Scientist: How does a small protein grip a helical surface that mixes charged side chains with exposed hydrophobic ones? That is the problem posed by this HepT-like domain-containing protein from Dictyoglomus.

The target sequence is: MEKFLALVSRIKYEISELQIVVKRVHKAWNLFKESGDPIYIDSVALNLHNFYSGVERIFELVAEDIDDLKPKSSQWHKDLLKQMSLEIPNVRPAVISLELREVLDEYRAFRHLVRNVYSYQLNTDKMRNLIENLDKVYYKLVEELDVFCKFLEG

The starting minibinder is: MEELIELAKNLDDPELGEGALRVLKAYEETGDPKEVAKLLIEGLKKVPEDDEEAFDVYMEVFAYASNRYSDEEFEIYAKAISEEKAKQ

Modelled complex:
Amino acid sequence: MEKFLALVSRIKYEISELQIVVKRVHKAWNLFKESGDPIYIDSVALNLHNFYSGVERIFELVAEDIDDLKPKSSQWHKDLLKQMSLEIPNVRPAVISLELREVLDEYRAFRHLVRNVYSYQLNTDKMRNLIENLDKVYYKLVEELDVFCKFLEG
Amino acid sequence: MEELIELAKNLDDPELGEGALRVLKAYEETGDPKEVAKLLIEGLKKVPEDDEEAFDVYMEVFAYASNRYSDEEFEIYAKAISEEKAKQ
């Protein structure tokens, strides 16, 4: 549909920005691993937060431009992620699979921990798991978003 | 950049919005990773624990610079972020 061409372009732009965030996560993490210096851990955590925030920007575009309904409760992060995993009859297919929703939920949950970066000691073991899976999650997201964008293009 | 400026201007607390705009201005005028990191952390220190919207704006400001710095600038930026945090 021609009316969604701008939305598709914006989604692809956000995907390209996400790729850079993924690279920054790995860059900061590798600097930490090579040096043993915890001075890089804050940047890893901030970029992991921004990975999920970038995913949310894409989902917010869909919720606003297609669904005409953005969650507004105190649980809106969870509600938005769930909304993207559900078909809306006569409007759109699911944006992401249930499998991807479950994996992304781990990044969403980590996002809350970053809020306390000044007073909370970050768990590097949990961060390592998120980082090690990050490329697979990113490419799975891109694959599923490509399918969705093809739906938008007609 | 224009969308980020608008988000900062629309924050309920104008001091927090002004802080975010100050970071963006420093990035545009100097691009100095140390200066940007300093201003970013100074602003983040003022964000109330329960103000998620302001926190998210500051995180988007962080990401804007992080994504546009070279690898060398990013390393300086990452170190400066933690150094400014530790000054508390």
């Amino acid at each position: 549909m021609e009316k969604f061409l701008a939305l598709v372009s914006r989604i692809k732009y956000e995907i390209s920005e996400l790729q850079i965030v993924v690279k920054r996560v790995h860059k900061a993490w590798n600097l930490f691993k090579e040096s043993g210096d915890p001075i890089y851990i804050d940047s890893v955590a901030l970029n992991l937060h921004n990975f999920y925030s970038g995913v949310e920007r894409i989902f917010e575009l869909v919720a606003e431009d297609i669904d005409d309904l953005k969650p507004k409760s105190s649980q809106w992060h969870k509600d938005l992620l769930k909304q993207m995993s559900l078909e809306i009859p006569n409007v759109r297919p699911a944006v992401i699979s249930l499998e991807l929703r479950e994996v992304l939920d781990e990044y969403r949950a980590f996002r809350h921990l970053v809020r306390n970066v000044y007073s909370y000691q970050l768990n590097t073991d949990k961060m390592r798991n998120l980082i090690e899976n990050l490329d697979k999650v990113y490419y799975k997201l891109v694959e599923e978003l490509d399918v969705f964008c093809k739906f938008l293009e007609g | 950049m224009e969308e980020l400026i608008e988000l900062a201007k629309n924050l309920d607390d104008p001091e927090l919005g002004e802080g975010a705009l100050r970071v963006l201005k420093a990035y545009e005028e100097t691009g100095d990773p140390k200066e940007v990191a300093k201003l970013l952390i100074e602003g983040l220190k003022k964000v109330p624990e329960d103000d998620e919207e302001a926190f998210d704006v500051y995180m988007e400001v962080f990401a804007y610079a992080s994504n546009r710095y070279s690898d060398e600038e990013f390393e300086i930026y990452a170190k400066a972020i933690s150094e400014e945090k530790a000054k508390q």

Colleague: Every structure and binding effect here is computed, and none is measured. The binder mainly presents its fourth and fifth helices. Each variant is built on and compared with the reference, the best design so far, and its changes carry forward only if it takes that place.

Scientist: How do E52D, A78G and K85N in the binder look for binding?

Colleague: Poor; predicted binding deteriorates sharply. In helix 4, E52 reaches target H77 and R111, whereas the shorter aspartate pairs with target R115. In helix 5, G78 barely meets the target, and N85 keeps a hydrogen bond to target D42 but loses the salt bridge. Glycine may also weaken the helix.

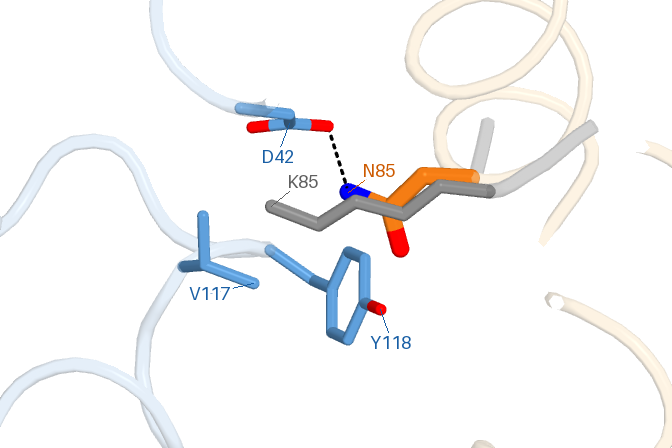
K85N beside target D42, V117 and Y118, with the old side chain gray, the new one orange and target residues blue. Only one of the repeated predictions is pictured each time, with dashes for its possible hydrogen bonds; the text follows the consensus of the predictions, so the two can differ.

Scientist: I would like to know whether the E49L, K79V variant is expected to keep, gain or lose binding.

Colleague: Likely to keep it, so the reference stands. Binder loop position 49 bonds to target R115 through its backbone, which leucine preserves. V79 still rests against target I39 and adds Y40.

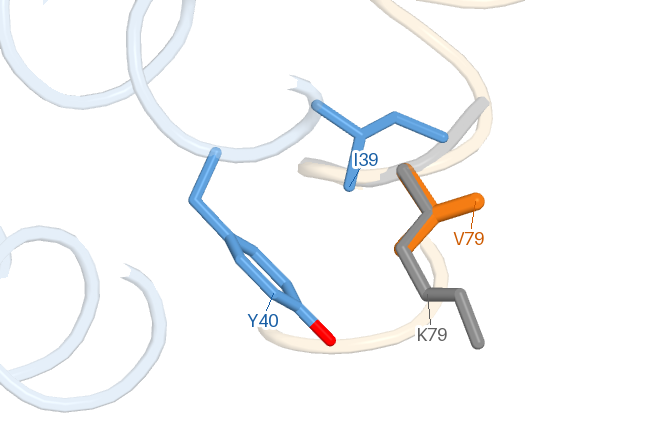
K79V with target I39 and Y40.

Scientist: What's the effect of E52I, R68N and S70W?

Colleague: Negative, strongly so in the prediction. I52 lies against target R115, giving up the polar bonds to H77 and R111. N68 loses the arginine's links to target Y13 and E17, while W70, in a loop, only grazes target K27.

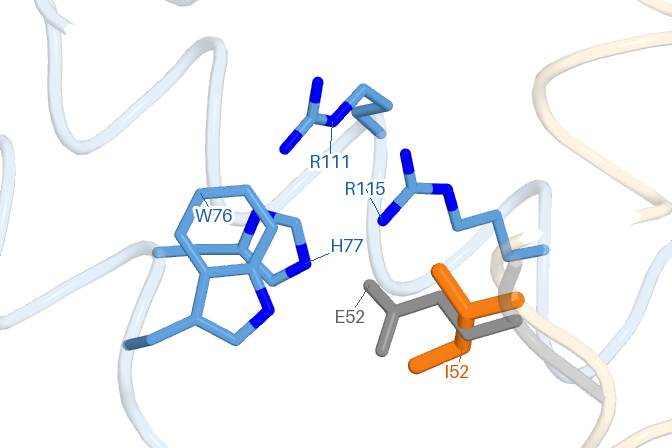
E52I with target W76, H77, R111 and R115.

Scientist: Your verdict on E60R with K85L: a help, a hindrance, or neither?

Colleague: A help to predicted binding, and this becomes the reference. L85 keeps the packing on target D42, V117 and Y118 without lysine's polar bonds. R60, in helix 4, trades a salt bridge with target R57 for packing against it, close to the positive charges of both R57 and target R10. These contacts don't readily explain the gain.

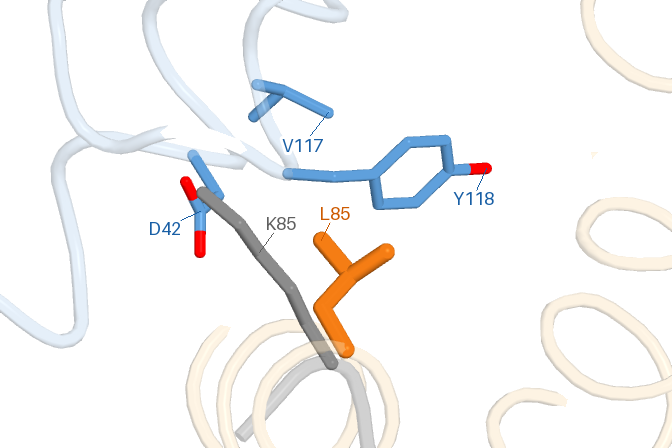
K85L with target D42, V117 and Y118.

Scientist: How do N67D, S70N and A78Y look?

Colleague: Poor; modelled binding falls a long way. N67 hydrogen-bonds to target E17 and packs on I20, but aspartate turns to target R24, plausibly repelled by E17. N70 makes no lasting contact. Y78 gains contacts, including target L31, Y40 and N47, yet binder A63 leaves target N50, so the added bulk may shift the fit.

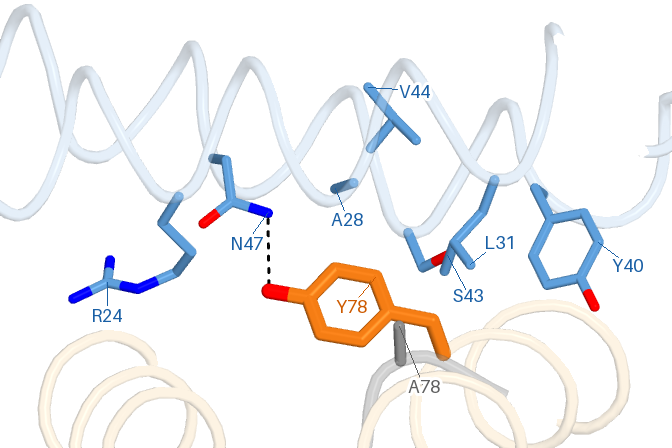
A78Y among target A28, L31, Y40, S43 and N47.

Scientist: Is the E49R, E52Q, S66Q variant expected to keep, gain or lose binding?

Colleague: Likely to lose binding. R49 finds hydrogen bonds to target N116 and S119, and Q66 adds one to target N47, though binder F62 loses its packing there. Neutral Q52 leaves target H77 and R111 for R115. The new bonds apparently fail to cover the losses.

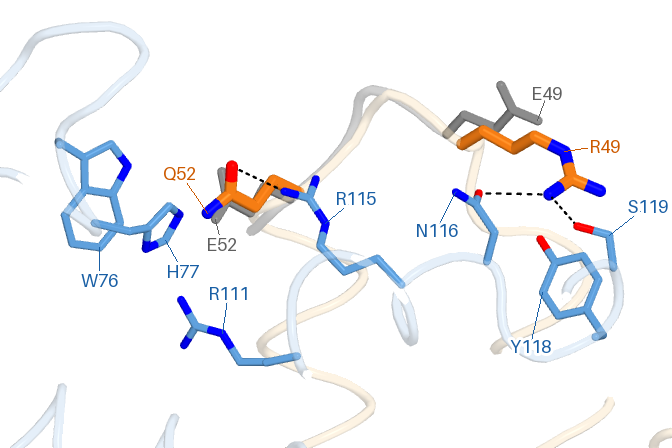
E52Q and E49R with target H77, R111, R115, N116 and S119.

Scientist: The effect of F55Q and N67V?

Colleague: Negative, with a large predicted drop. In helix 4, F55 packs against target H49 and R115; glutamine replaces that with a hydrogen bond to target N116. V67 still touches target I20, but its side chain cannot hydrogen-bond to E17. Either loss could matter.

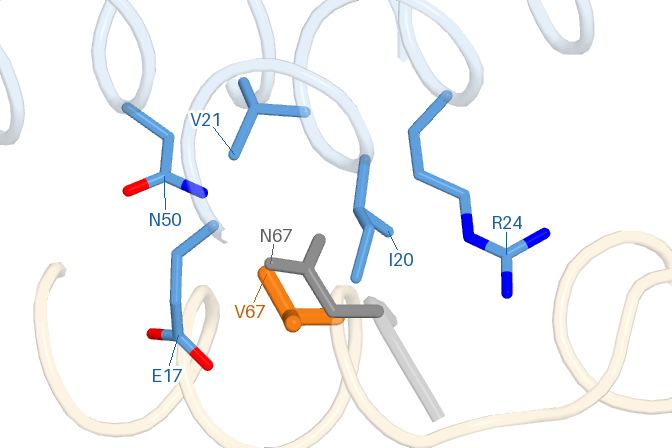
N67V with target E17, I20, V21 and R24.

Scientist: Are R60W and K79L a help, a hindrance, or neither?

Colleague: A hindrance, by the prediction. W60 packs on target R57 without the charge repulsion, so relieving that is apparently not enough. L79 keeps target I39 but loses Y40, as does binder E75, which may be the cost.

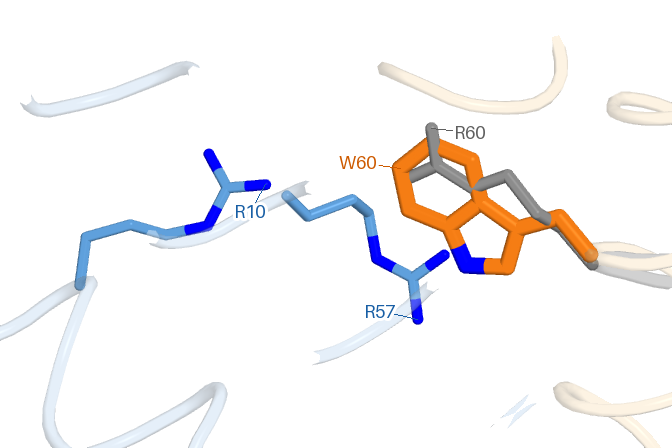
R60W with target R10 and R57.

Scientist: How do S66E, A78M and L85Y look for binding?

Colleague: Poor; predicted binding deteriorates greatly, and the binder has no reliable placement. In the reference, S66 bonds to target R24 through its backbone, A78 skims target I39, Y40 and S43, and L85 packs on target V117 and Y118. All the replacements are larger, so crowding is possible, but no trustworthy contacts show it.

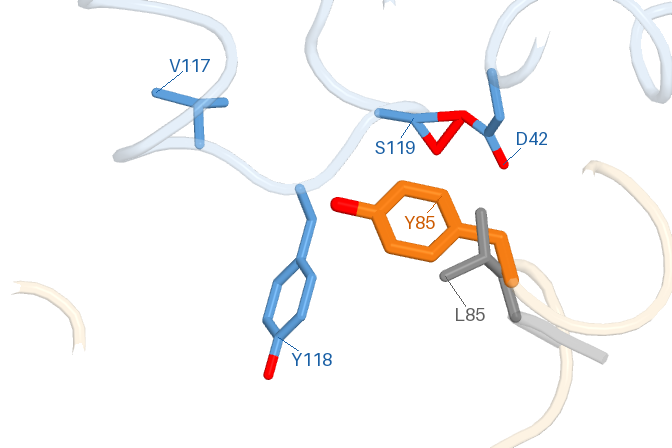
L85Y with target D42, V117, Y118 and S119.

Scientist: Should the D71Q, S82Q variant keep, gain or lose binding?

Colleague: Likely to lose a great deal, and the modelled arrangement is again uncertain. Helix 5 gives up D71, which pairs with target R24, and the compact S82, which hydrogen-bonds to target D42 and the backbone of I39. Glutamine lacks the charge of one and may be too long to replace the other.

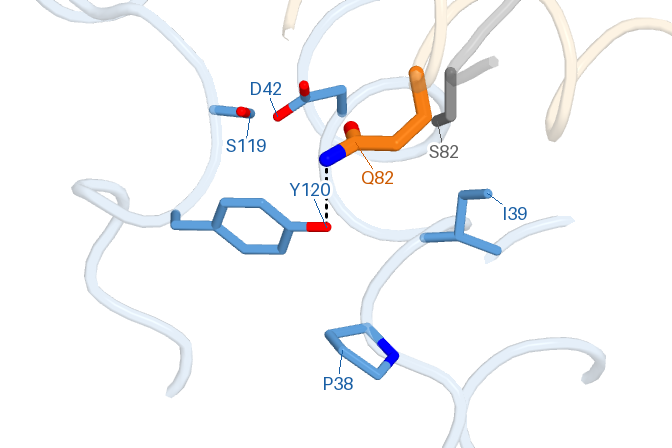
S82Q with target P38, I39 and D42.

Scientist: What's the effect of F55W with F74L?

Colleague: Negative, and heavily so as computed. W55 keeps target R115 but loses H49. In helix 5, F74 covers target R24, K27 and A28, whereas leucine misses A28. Phenylalanine's size and flat shape may suit both spots, though the pair can't be separated.

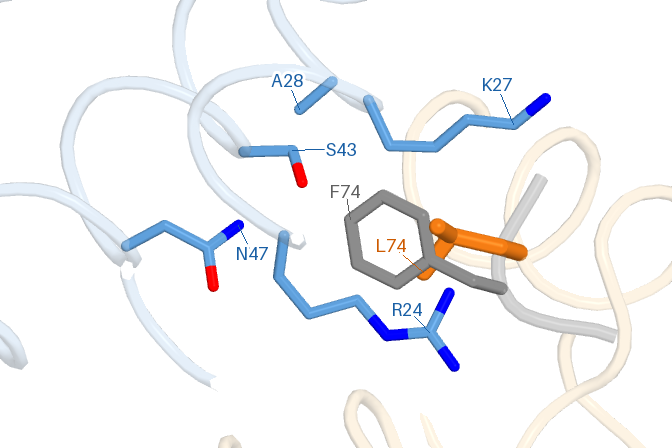
F74L with target R24, K27 and A28.

Scientist: Could you give me your verdict on F55Y and N67D?

Colleague: A major predicted hindrance, with no dependable docked position. Tyrosine adds a hydroxyl to the ring that packed on target H49 and R115, and aspartate puts a negative charge where asparagine bonded to target E17. Both are plausible causes, neither established.

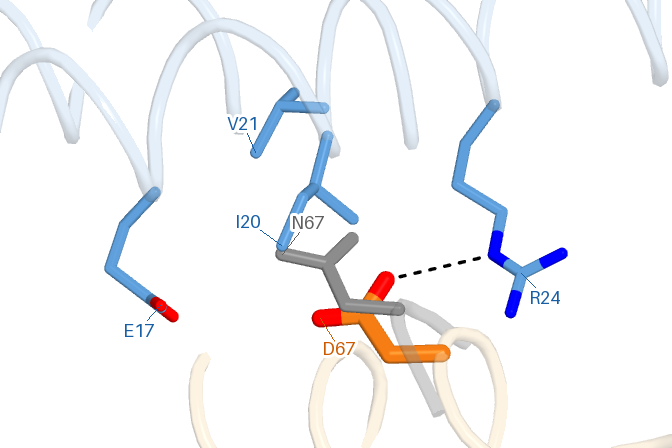
N67D with target E17, I20, V21 and R24.

Scientist: How do F62Y, A63Q and L85K look?

Colleague: Promising; predicted binding improves, making this the reference. In helix 4, Y62 keeps the packing on target L46 and N47 and adds a hydrogen bond to N47. Q63 retains target N50 while reaching V21 and hydrogen-bonding to R57. The restored K85 regains its bonds to target D42 and the V117 backbone. Polar bonds added on top of existing packing may explain the gain, though no single change can claim it.

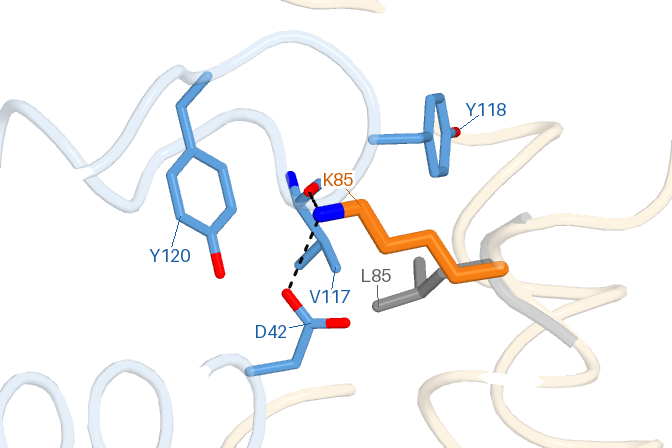
L85K with target D42, V117, Y118 and Y120.

Scientist: Is the E52M, R60K, A78L variant expected to keep, gain or lose binding?

Colleague: Likely to lose much of it. M52 abandons target H77 and R111 for R115, and K60 no longer holds target R57. L78 extends alanine's contact with target Y40 to A28 and S43, but binder Q63 loses its bond to target R57, hinting at a disturbed fit.

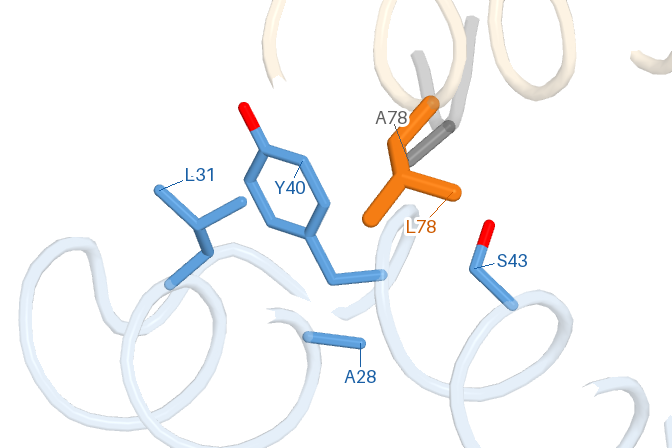
A78L with target A28, L31, Y40 and S43.

Scientist: E52L and Y62M?

Colleague: Negative, as modelled. L52 also settles on target R115, lacking the carboxylate for H77 and R111. M62 keeps target L46 but loses both the packing and the hydrogen bond at N47. Hydrophobic contact alone seems an incomplete substitute.

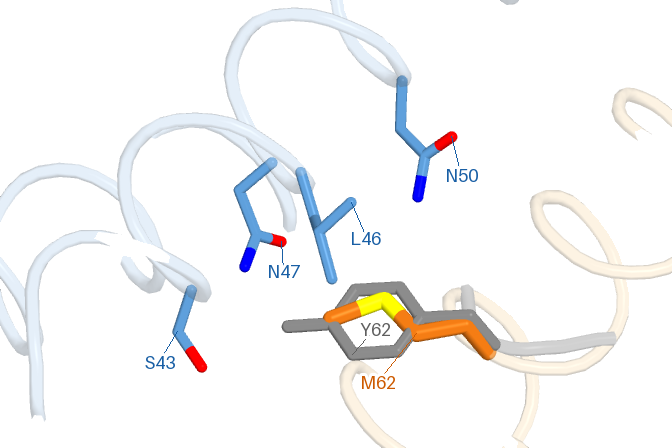
Y62M with target S43, L46, N47 and N50.

Scientist: Do Q63M and S82Y help, hinder, or neither?

Colleague: They hinder predicted binding. M63 packs on target E17, V21 and N50 but loses the hydrogen bond to R57. Y82 rests on target P38 and I39, without serine's bonds to D42 and the I39 backbone. Both trade hydrogen bonding for packing, apparently at a loss.

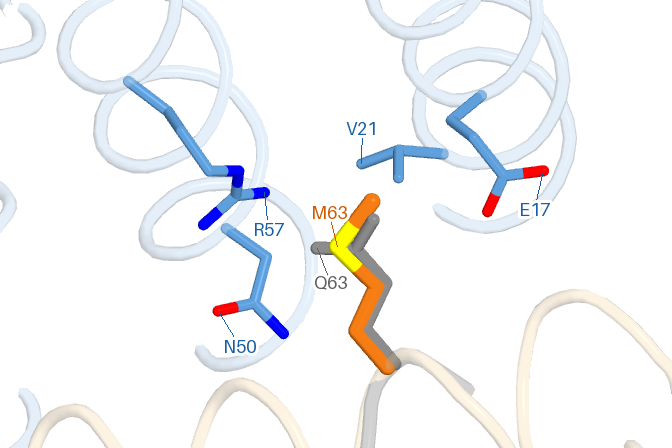
Q63M with target E17, V21, N50 and R57.

Scientist: How do Y69F, Y77F and K85A look for binding?

Colleague: Unremarkable; predicted binding is about unchanged, and the reference stays. Binder loop position 69 bonds to target R24 through its backbone either way, and binder position 77 has no regular contact. A85 loses lysine's contacts with target D42, V117 and Y118, suggesting they are dispensable here.

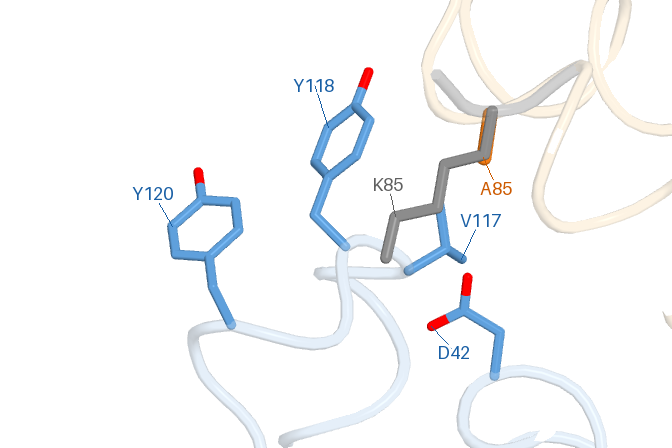
K85A with target D42, V117, Y118 and Y120.

Scientist: Is the K45M, A78V variant expected to keep, gain or lose binding?

Colleague: Likely to lose binding. In helix 3, M45 packs on target Y118 in place of a backbone hydrogen bond. V78 adds target S43, but binder E75 loses its packing on target Y40. Branched valine may fit this helical position less well than alanine.

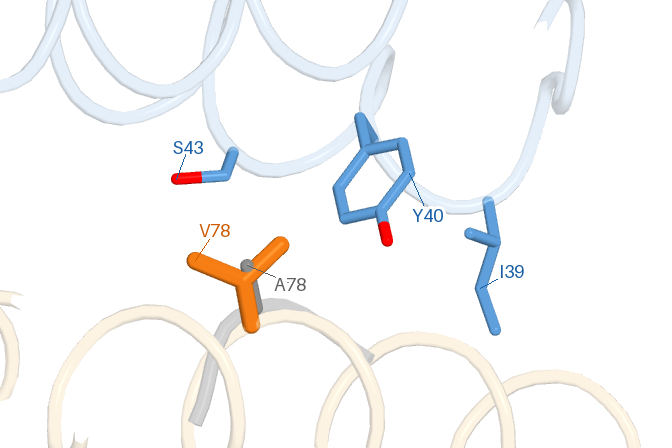
A78V with target I39, Y40 and S43.

Scientist: Which design comes out best overall?

Colleague: The one carrying E60R, F62Y and A63Q, with K85 restored. Its modelled interface is confident, and it is predicted to bind far better than the start.

Its sequence is: MEELIELAKNLDDPELGEGALRVLKAYEETGDPKEVAKLLIEGLKKVPEDDEEAFDVYMRVYQYASNRYSDEEFEIYAKAISEEKAKQ

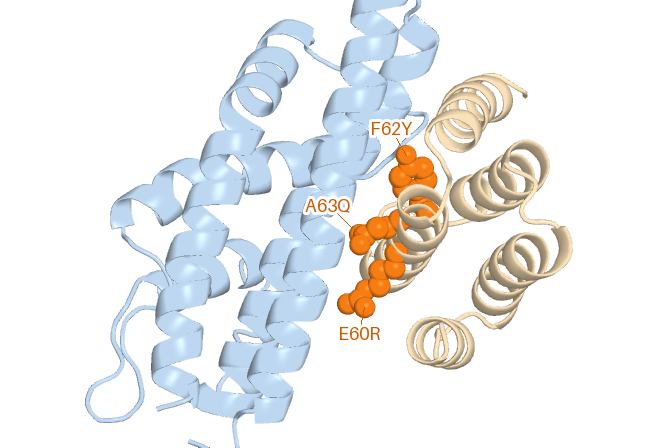
The final complex, with the target pale blue, the binder pale orange and side chains that differ from the start as orange spheres.

Scientist: So what does this target want from a binder?

Colleague: The predictions favor packing combined with well-placed polar groups. On binder helix 4, that means glutamate at 52 for target H77 and R111, phenylalanine at 55 for H49 and R115, tyrosine at 62 for L46 and N47, glutamine at 63 for V21 and R57, and asparagine at 67 for E17. The best design also has M59 against target L46 and H49, and arginine at 60 despite the nearby positive charges.

On helix 5, they favor aspartate at 71 for target R24, phenylalanine at 74 over R24, K27 and A28, alanine at 78 beside Y40, and serine at 82 for I39 and D42. Binder positions 49, 69, 77 and 85 appear more tolerant.

They argue against replacing E52 or F55, putting an acid at 67, substituting glycine or anything larger for A78, and enlarging S82. Because the changes come in groups, each preference is an inference, but extra contacts alone are no assurance of better predicted binding.